User: The target is a DUF1894 domain-containing protein from Archaea: MTVVEFVMRKLCSGIEEFEATPKERLDINLENLESKLKNVGVQEITRLGCFLLVLFEDTGTVCHIYPNGKILIKANMKDDAEKVCKLIYELVDGQPRSLSNTSSD

The starting minibinder is: MSDEEIVKKAEEEGMSGEELLELLTKQSKDVEEAAKILIESGKIAKEKYSKEVAKVFAEAIEKFVARNFSKLDRKDLKKLAKIYRAIKKKIN

The predicted pose of the binder on its target:
């Protein structure tokens, strides 16, 4: 029950560009994420300063991953973008920020 | 100004990555042209110039991709990433 939930929208300013926003704000350790992506076989990963750039060769999908959990995606199809975002968010080791709800409503 | 001349100027003036991007912005009509120049001049810097010059181009690539991701096509993003990794390998 620790899977990160996200919302995806197509960006009107770009062809084949999508944005994924986590429902709860994250604080991603990009070094850890890079290692986890390598462990599942993703080979084209570039840590560009404070951001992670990932190329998924099979579909040609490119992701620009922010430490706060936002992901910008260039993909041929929405399904390709959703698939890579699900993978990335499953590998993220963050906790939801909704820790203030310790009692029922 | 040719790609080689850009690298020579960056070396001669001791440019930072930011200063290099300012030069490229002035030499380019749009982000697409700037990306192509940065890719080709980055290759020249990596292949023919010192680690210090190559490091300037790595810094410039970092800033350029961060600022322009949405305007860059996937082909250029792949090429920028490839040369960036090659430079980082040379520096280390």
């Amino acid at each position: 029950m620790t899977v990160v939930e996200f919302v995806m929208r197509k960006l009107c300013s770009g062809i084949e560009e999508f944005e994924a926003t986590p429902k709860e704000r994250l604080d991603i350790n990009l070094e850890n994420l890079e290692s986890k992506l390598k462990n599942v076989g993703v080979q084209e990963i570039t840590r560009l300063g404070c951001f992670l750039l990932v190329l998924f060769e099979d579909t040609g999908t490119v992701c620009h991953i922010y430490p706060n959990g936002k992901i910008l995606i260039k993909a041929n199809m929405k399904d390709d973008a959703e698939k890579v975002c699900k993978l990335i968010y499953e590998l993220v080791d963050g906790q939801p920020r909704s820790l203030s709800n310790t009692s029922s409503d | 100004m040719s790609d080689e001349e850009i690298v020579k100027k960056a070396e001669e003036e001791g440019m930072s990555g930011e200063e290099l991007l300012e030069l490229l912005t002035k030499q380019s009509k749009d982000v697409e042209e700037a990306a192509k120049i940065l890719i080709e001049s980055g290759k020249i810097a990596k292949e023919k110039y010192s680690k210090e010059v190559a490091k300037v181009f790595a810094e410039a690539i970092e800033k350029f991709v961060a600022r322009n991701f949405s305007k860059l096509d996937r082909k250029d993003l792949k090429k920028l990433a490839k040369i960036y990794r090659a430079i980082k390998k040379k520096i280390n």

Where do they meet?

Reply: Binder helices 4 and 5 lie across the target's strands, which present hydrophobic Leu48, Phe51, Leu53, Leu55 and Val62 alongside charged Glu17, Glu44, Glu57 and Lys74. All structures and binding effects here are computed, not measured. Each step mutates the parent, meaning the best design so far.

User: Is binding worse or better with asparagine in place of Ser70?

Reply: Neither; predicted binding is about the same, so the parent stays. This helix 4 position keeps its backbone hydrogen bond to target Lys74 and loses an apparently dispensable bond to Glu17.

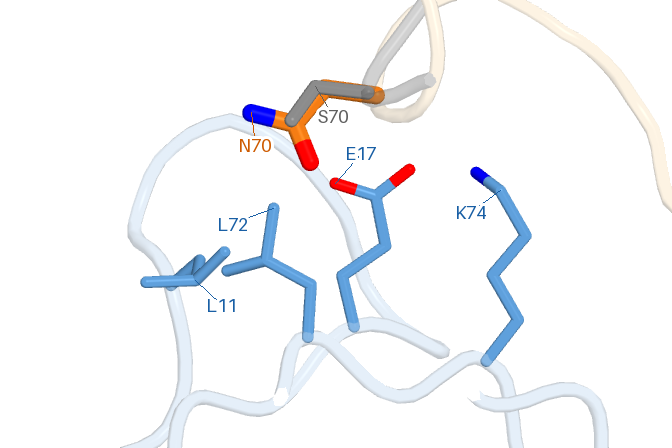
Asparagine (orange) replaces Ser70 (gray), with target Glu17 and Lys74 in blue. Here and below, any dashes link polar atoms that lie close in one sampled model; a bond that most other predictions lack is treated as absent in the text.

User: Is the binder improved by leucine in place of Ser70, alanine for Arg74, aspartate for Leu77 and arginine for Lys78?

Reply: It appears not; predicted binding is far worse. No reliable pose emerges, so contacts cannot explain it, though losing Arg74's salt bridge to target Glu16 and putting a charge at hydrophobic position 77 are plausible costs.

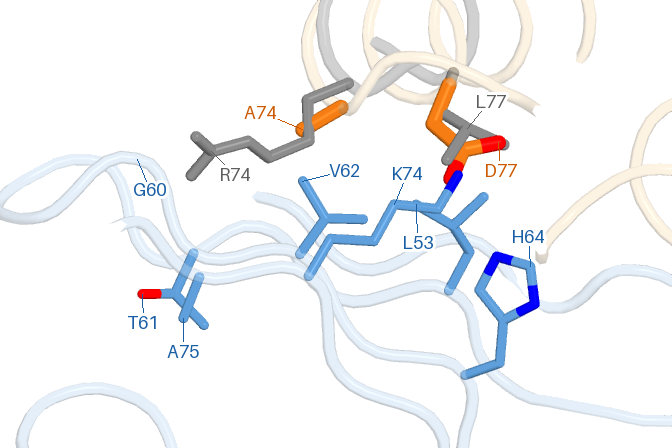
Alanine replaces Arg74 and aspartate Leu77, near target Val62 and Lys74.

User: Does glutamate in place of Ile61, with phenylalanine for Glu62, lysine for Arg74 and arginine for Ala81, sacrifice binding strength?

Reply: Yes, predicted strength falls sharply, and the binder's placement becomes uncertain. Ala81 sits against target Thr46 in the parent, where arginine might not fit, but no single mutation can be blamed.

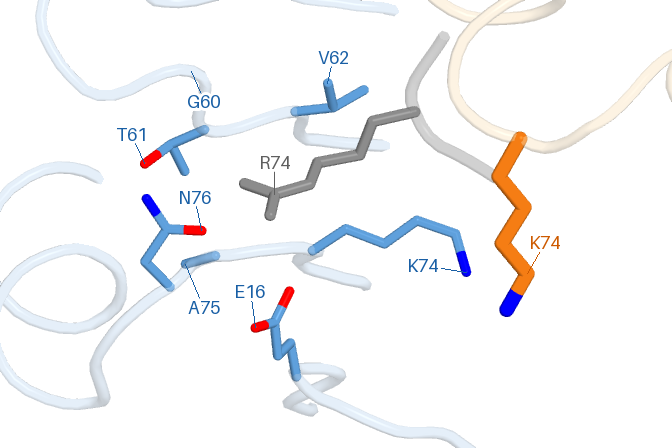
Lysine replaces Arg74, overlaid on the parent's pose near target Glu16, Gly60 and Asn76.

User: Is the binder worse than the parent with asparagine in place of Val65?

Reply: Yes, it is predicted to bind worse. Asparagine still touches target Leu48 and adds a hydrogen bond to His64, but binder Phe69 loses target Leu53 and Val62. A polar amide probably suits this hydrophobic patch poorly.

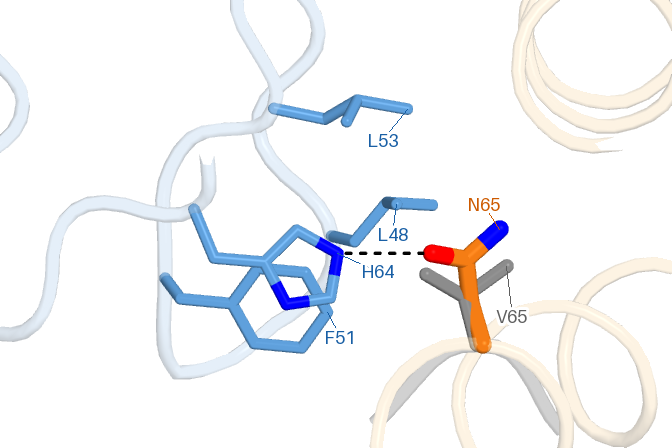
Asparagine replaces Val65 near target Leu48, Leu53 and His64.

User: Is binding worse or better with leucine in place of Glu62, tryptophan for Phe69, glutamine for Leu72 and arginine for Lys78?

Reply: Far worse, by prediction, with no dependable pose to interpret. Phe69 nestles among target Leu53, Val62 and His64, so tryptophan may be too bulky, though that is a guess.

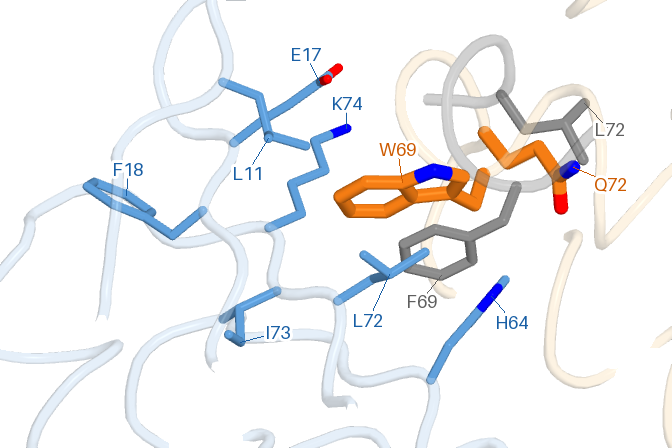
Tryptophan replaces Phe69 and glutamine binder Leu72, near target His64 and Lys74.

User: Is the binder improved by arginine in place of Lys82?

Reply: It appears so; predicted binding improves, and this becomes the parent. The lysine, on helix 5, has no lasting target contact, whereas arginine forms a salt bridge with target Glu44, probably helped by its longer reach. Binder Ser70 also gains a backbone hydrogen bond with target Ile15.

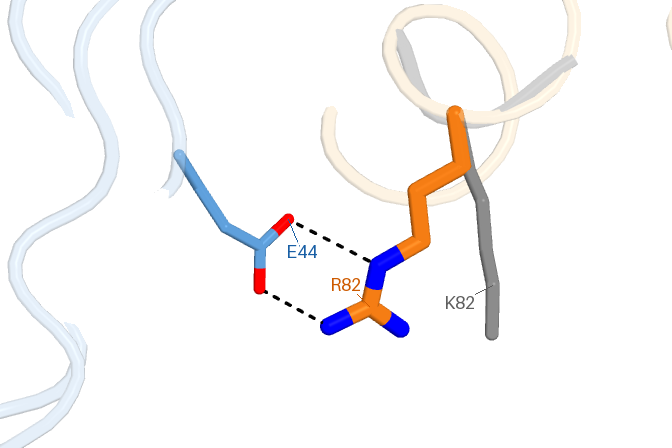
Arginine replaces Lys82 beside target Glu44.

User: Does serine in place of Ala66, with leucine for Phe69, phenylalanine for Lys71 and tyrosine for Leu72, sacrifice strength?

Reply: Yes, a large loss is predicted. Leu69 retains target His64 and Leu72 but gives up Glu17, Leu53, Val62 and Lys74. Binder position 72 loses its backbone bond to target Lys74, and binder Arg74 its salt bridge. Any of these could contribute.

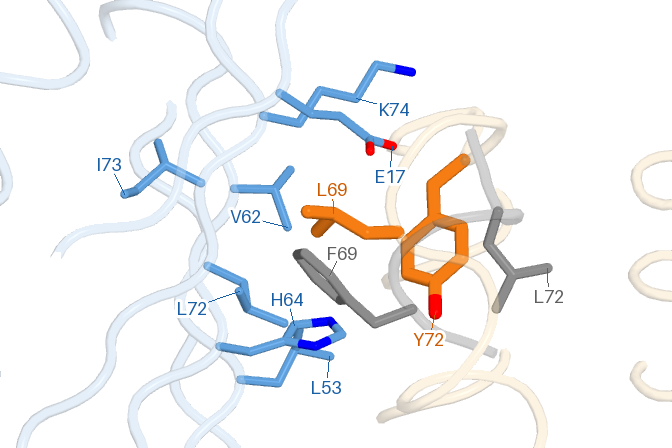
Leucine replaces Phe69 and tyrosine binder Leu72, near target Val62, His64 and Lys74.

User: Is the binder worse than the parent with isoleucine in place of Arg74?

Reply: Yes, it is predicted to bind far worse. Isoleucine still meets target Val62 and Lys74 but cannot reproduce the salt bridge to Glu16 or the hydrogen bonds to Asn76 and the Gly60 backbone. In this parent, nothing seems to compensate.

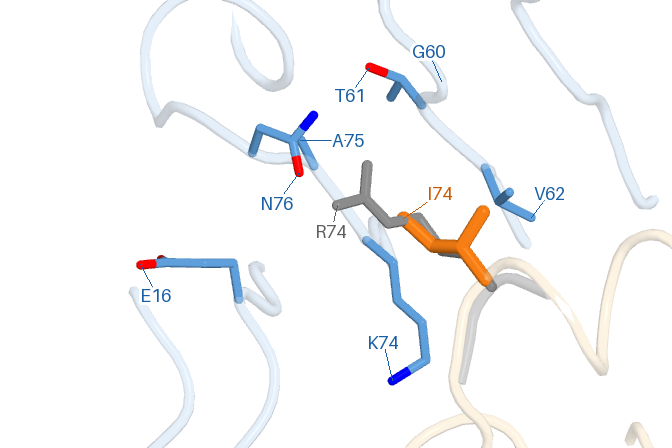
Isoleucine replaces Arg74 near target Glu16, Val62 and Asn76.

User: Is binding worse or better with leucine in place of Arg74?

Reply: Much worse, as modelled. Leucine rests on target Leu55, Gly60 and Val62, but the same polar network disappears, apparently outweighing that packing.

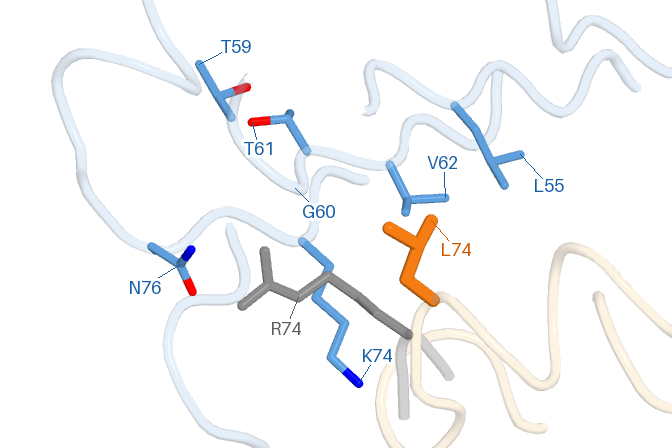
Leucine replaces Arg74 near target Leu55, Gly60 and Val62.

User: Is the binder improved by histidine in place of Ala66, methionine for Phe69, phenylalanine for Ser70 and isoleucine for Arg74?

Reply: It appears so; predicted binding improves, and all four enter the parent. His66 keeps target Phe51 and adds a hydrogen bond to target Tyr66. Flexible Met69 lies against target Val62, Cys63, His64, Leu72 and Ile73. Phe70 trades serine's bonds to target Ile15 and Glu17 for packing against Leu11, Glu17 and Lys74. Ile74 now reaches target Leu55 and Glu57, while binder Leu77 settles onto target Leu55 and Val62.

Since Ile74 alone is costly, its effect seems to depend on its neighbours; no one mutation earns the credit.

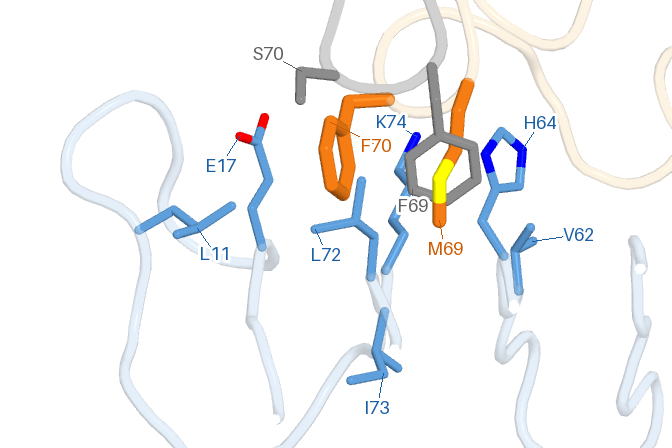
Methionine replaces Phe69 and phenylalanine Ser70, near target Leu11, Glu17 and His64.

User: Does lysine in place of Glu22, with arginine for Glu59, alanine for Ile74 and phenylalanine for Tyr84, sacrifice strength?

Reply: Yes, computed strength drops steeply. Positions 22 and 59 stay off the interface, and Phe84 keeps target Thr46 and Leu48. The likeliest cause, though not isolated, is small Ala74, which retains target Leu55 but loses Glu57, Gly60 and Val62.

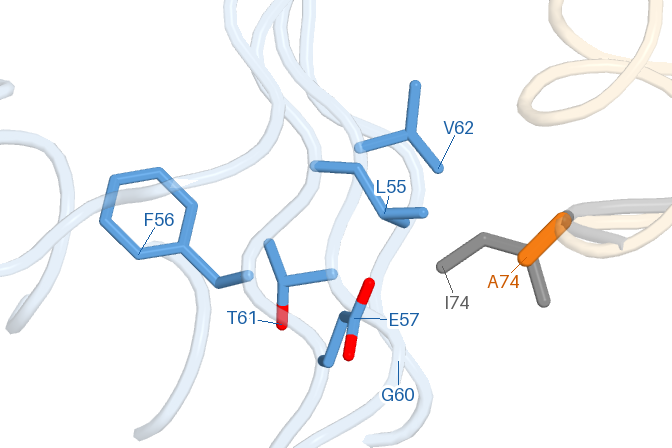
Alanine replaces Ile74 near target Leu55, Glu57 and Val62.

User: Is the binder worse than the parent with aspartate in place of Glu12, alanine for Glu62, leucine for His66 and methionine for Lys88?

Reply: No, it is expected to bind about the same, and the parent stays. Ala62 still touches target Leu48, and Leu66 swaps the hydrogen bond to target Tyr66 for packing, perhaps an even trade. Positions 12 and 88 make no persistent contact.

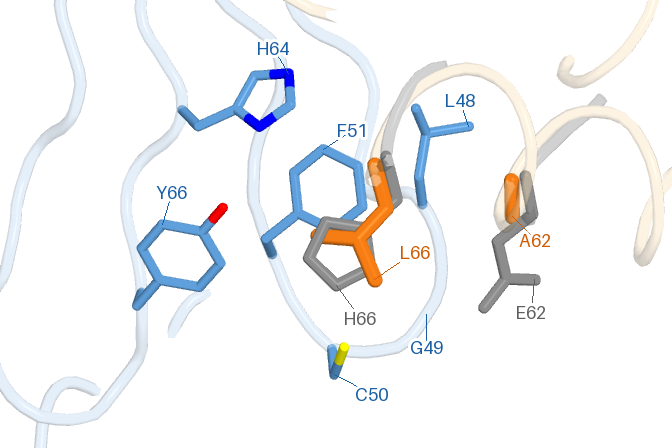
Leucine replaces His66 and alanine Glu62, near target Leu48, Phe51 and Tyr66.

User: Is binding worse or better with glutamine in place of Leu77?

Reply: Neither; the prediction hardly moves, so leucine stays. Glutamine exchanges target Leu55 and Val62 for Leu53, and binder Leu72 regains its backbone bond to target Lys74, possibly offsetting the loss.

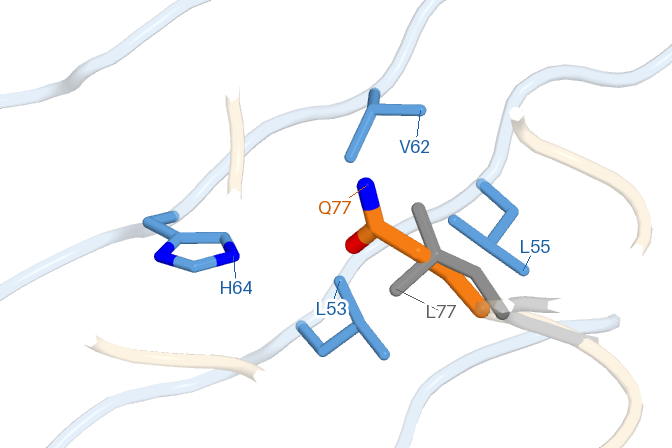
Glutamine replaces Leu77 near target Leu53, Leu55 and Val62.

User: Is the binder improved by glutamine in place of Phe70, arginine for Ile74, phenylalanine for Lys78 and isoleucine for Arg85?

Reply: It appears not; predicted binding worsens greatly. The binder shifts, and Arg74 recovers target Glu16, but Phe70's packing goes, as do the salt bridges from positions 78 and 85 to target Glu57 and Glu44. The new hydrophobic contacts there apparently cannot make up the difference.

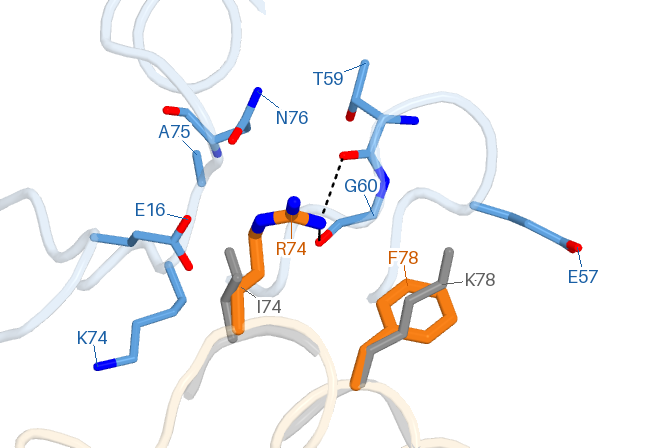
Arginine replaces Ile74 and phenylalanine Lys78 near target Glu16 and Glu57, with the parent overlaid on the new pose.

User: Does leucine in place of Lys78 sacrifice strength?

Reply: Yes, the predicted loss is large. Leucine still touches target Glu44 and Leu55 but loses both packing and the salt bridge with Glu57. As the sole mutation, it suggests that a long, positive side chain matters here.

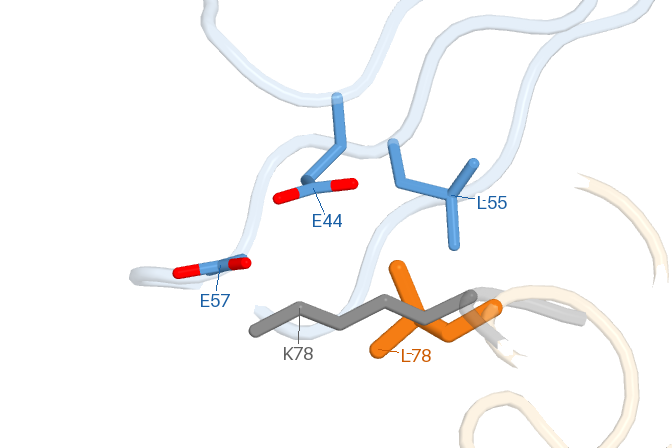
Leucine replaces Lys78 near target Glu44, Leu55 and Glu57.

User: Is the binder worse than the parent with alanine in place of His66, serine for Phe70, glutamine for Leu77 and phenylalanine for Tyr84?

Reply: Yes, it is predicted to bind worse. Ala66 loses the bond to target Tyr66, and Ser70 loses the ring's packing against target Leu11, Glu17 and Lys74. Positions 66 and 77 tolerate change in earlier steps, so suspicion falls mainly on 70.

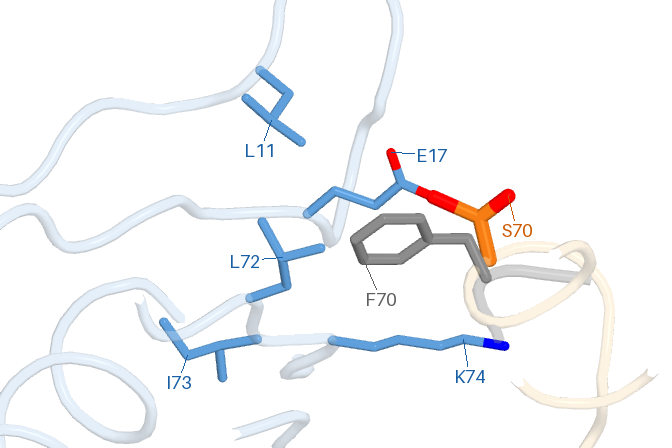
Serine replaces Phe70 near target Leu11, Glu17 and Lys74.

User: Is binding worse or better with lysine in place of Glu62, tryptophan for Phe70, lysine for Leu72 and proline for Arg82?

Reply: Far worse, by prediction, and no trustworthy pose shows why. Proline cannot form the salt bridge to target Glu44 and may distort helix 5, but the other mutations could also contribute.

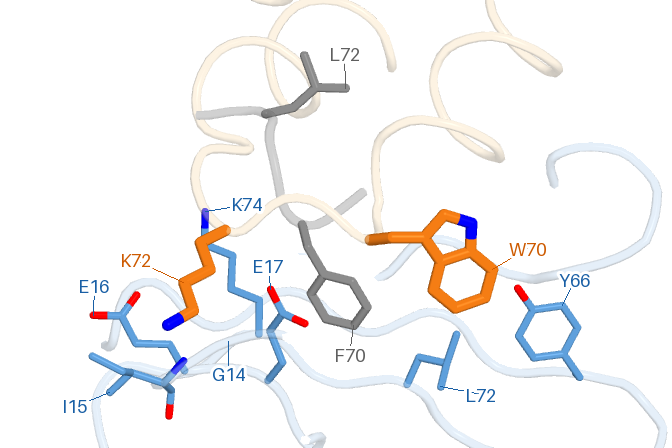
Tryptophan replaces Phe70 and lysine binder Leu72, overlaid on the parent's pose near target Glu17 and Lys74.

User: Which design comes out best, and what does this target want?

Reply: The design from step 10, carrying His66, Met69, Phe70, Ile74 and Arg82, is predicted to bind far better than the start, with a confidently modelled interface: MSDEEIVKKAEEEGMSGEELLELLTKQSKDVEEAAKILIESGKIAKEKYSKEVAKVFAEAIEKFVHRNMFKLDIKDLKKLARIYRAIKKKIN

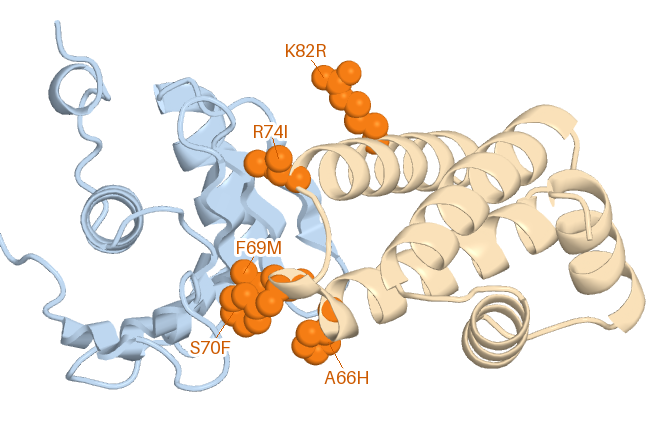
The final complex shows the target in pale blue, the binder in pale orange and mutated side chains as orange spheres.

The predictions favor hydrophobic packing across the strands: binder Val65 on target Leu48 and Leu53, Met69 around target His64, aromatic Phe70 by target Leu11, and Ile74 on target Leu55 and Val62. Isoleucine is favored only together with the helix 4 mutations; without them, arginine does much better at 74.

They also favor positive side chains on helix 5, with Lys78 pairing with target Glu57, and Arg82 and Arg85 with target Glu44. Binder positions 62, 66 and 77 accept some variation.

They disfavor a polar amide at 65 and losing the charge at 78. Less certainly, because the evidence comes from combined mutations, they disfavor shrinking Phe70 or Ile74, tryptophan at 69 or 70, and proline within helix 5.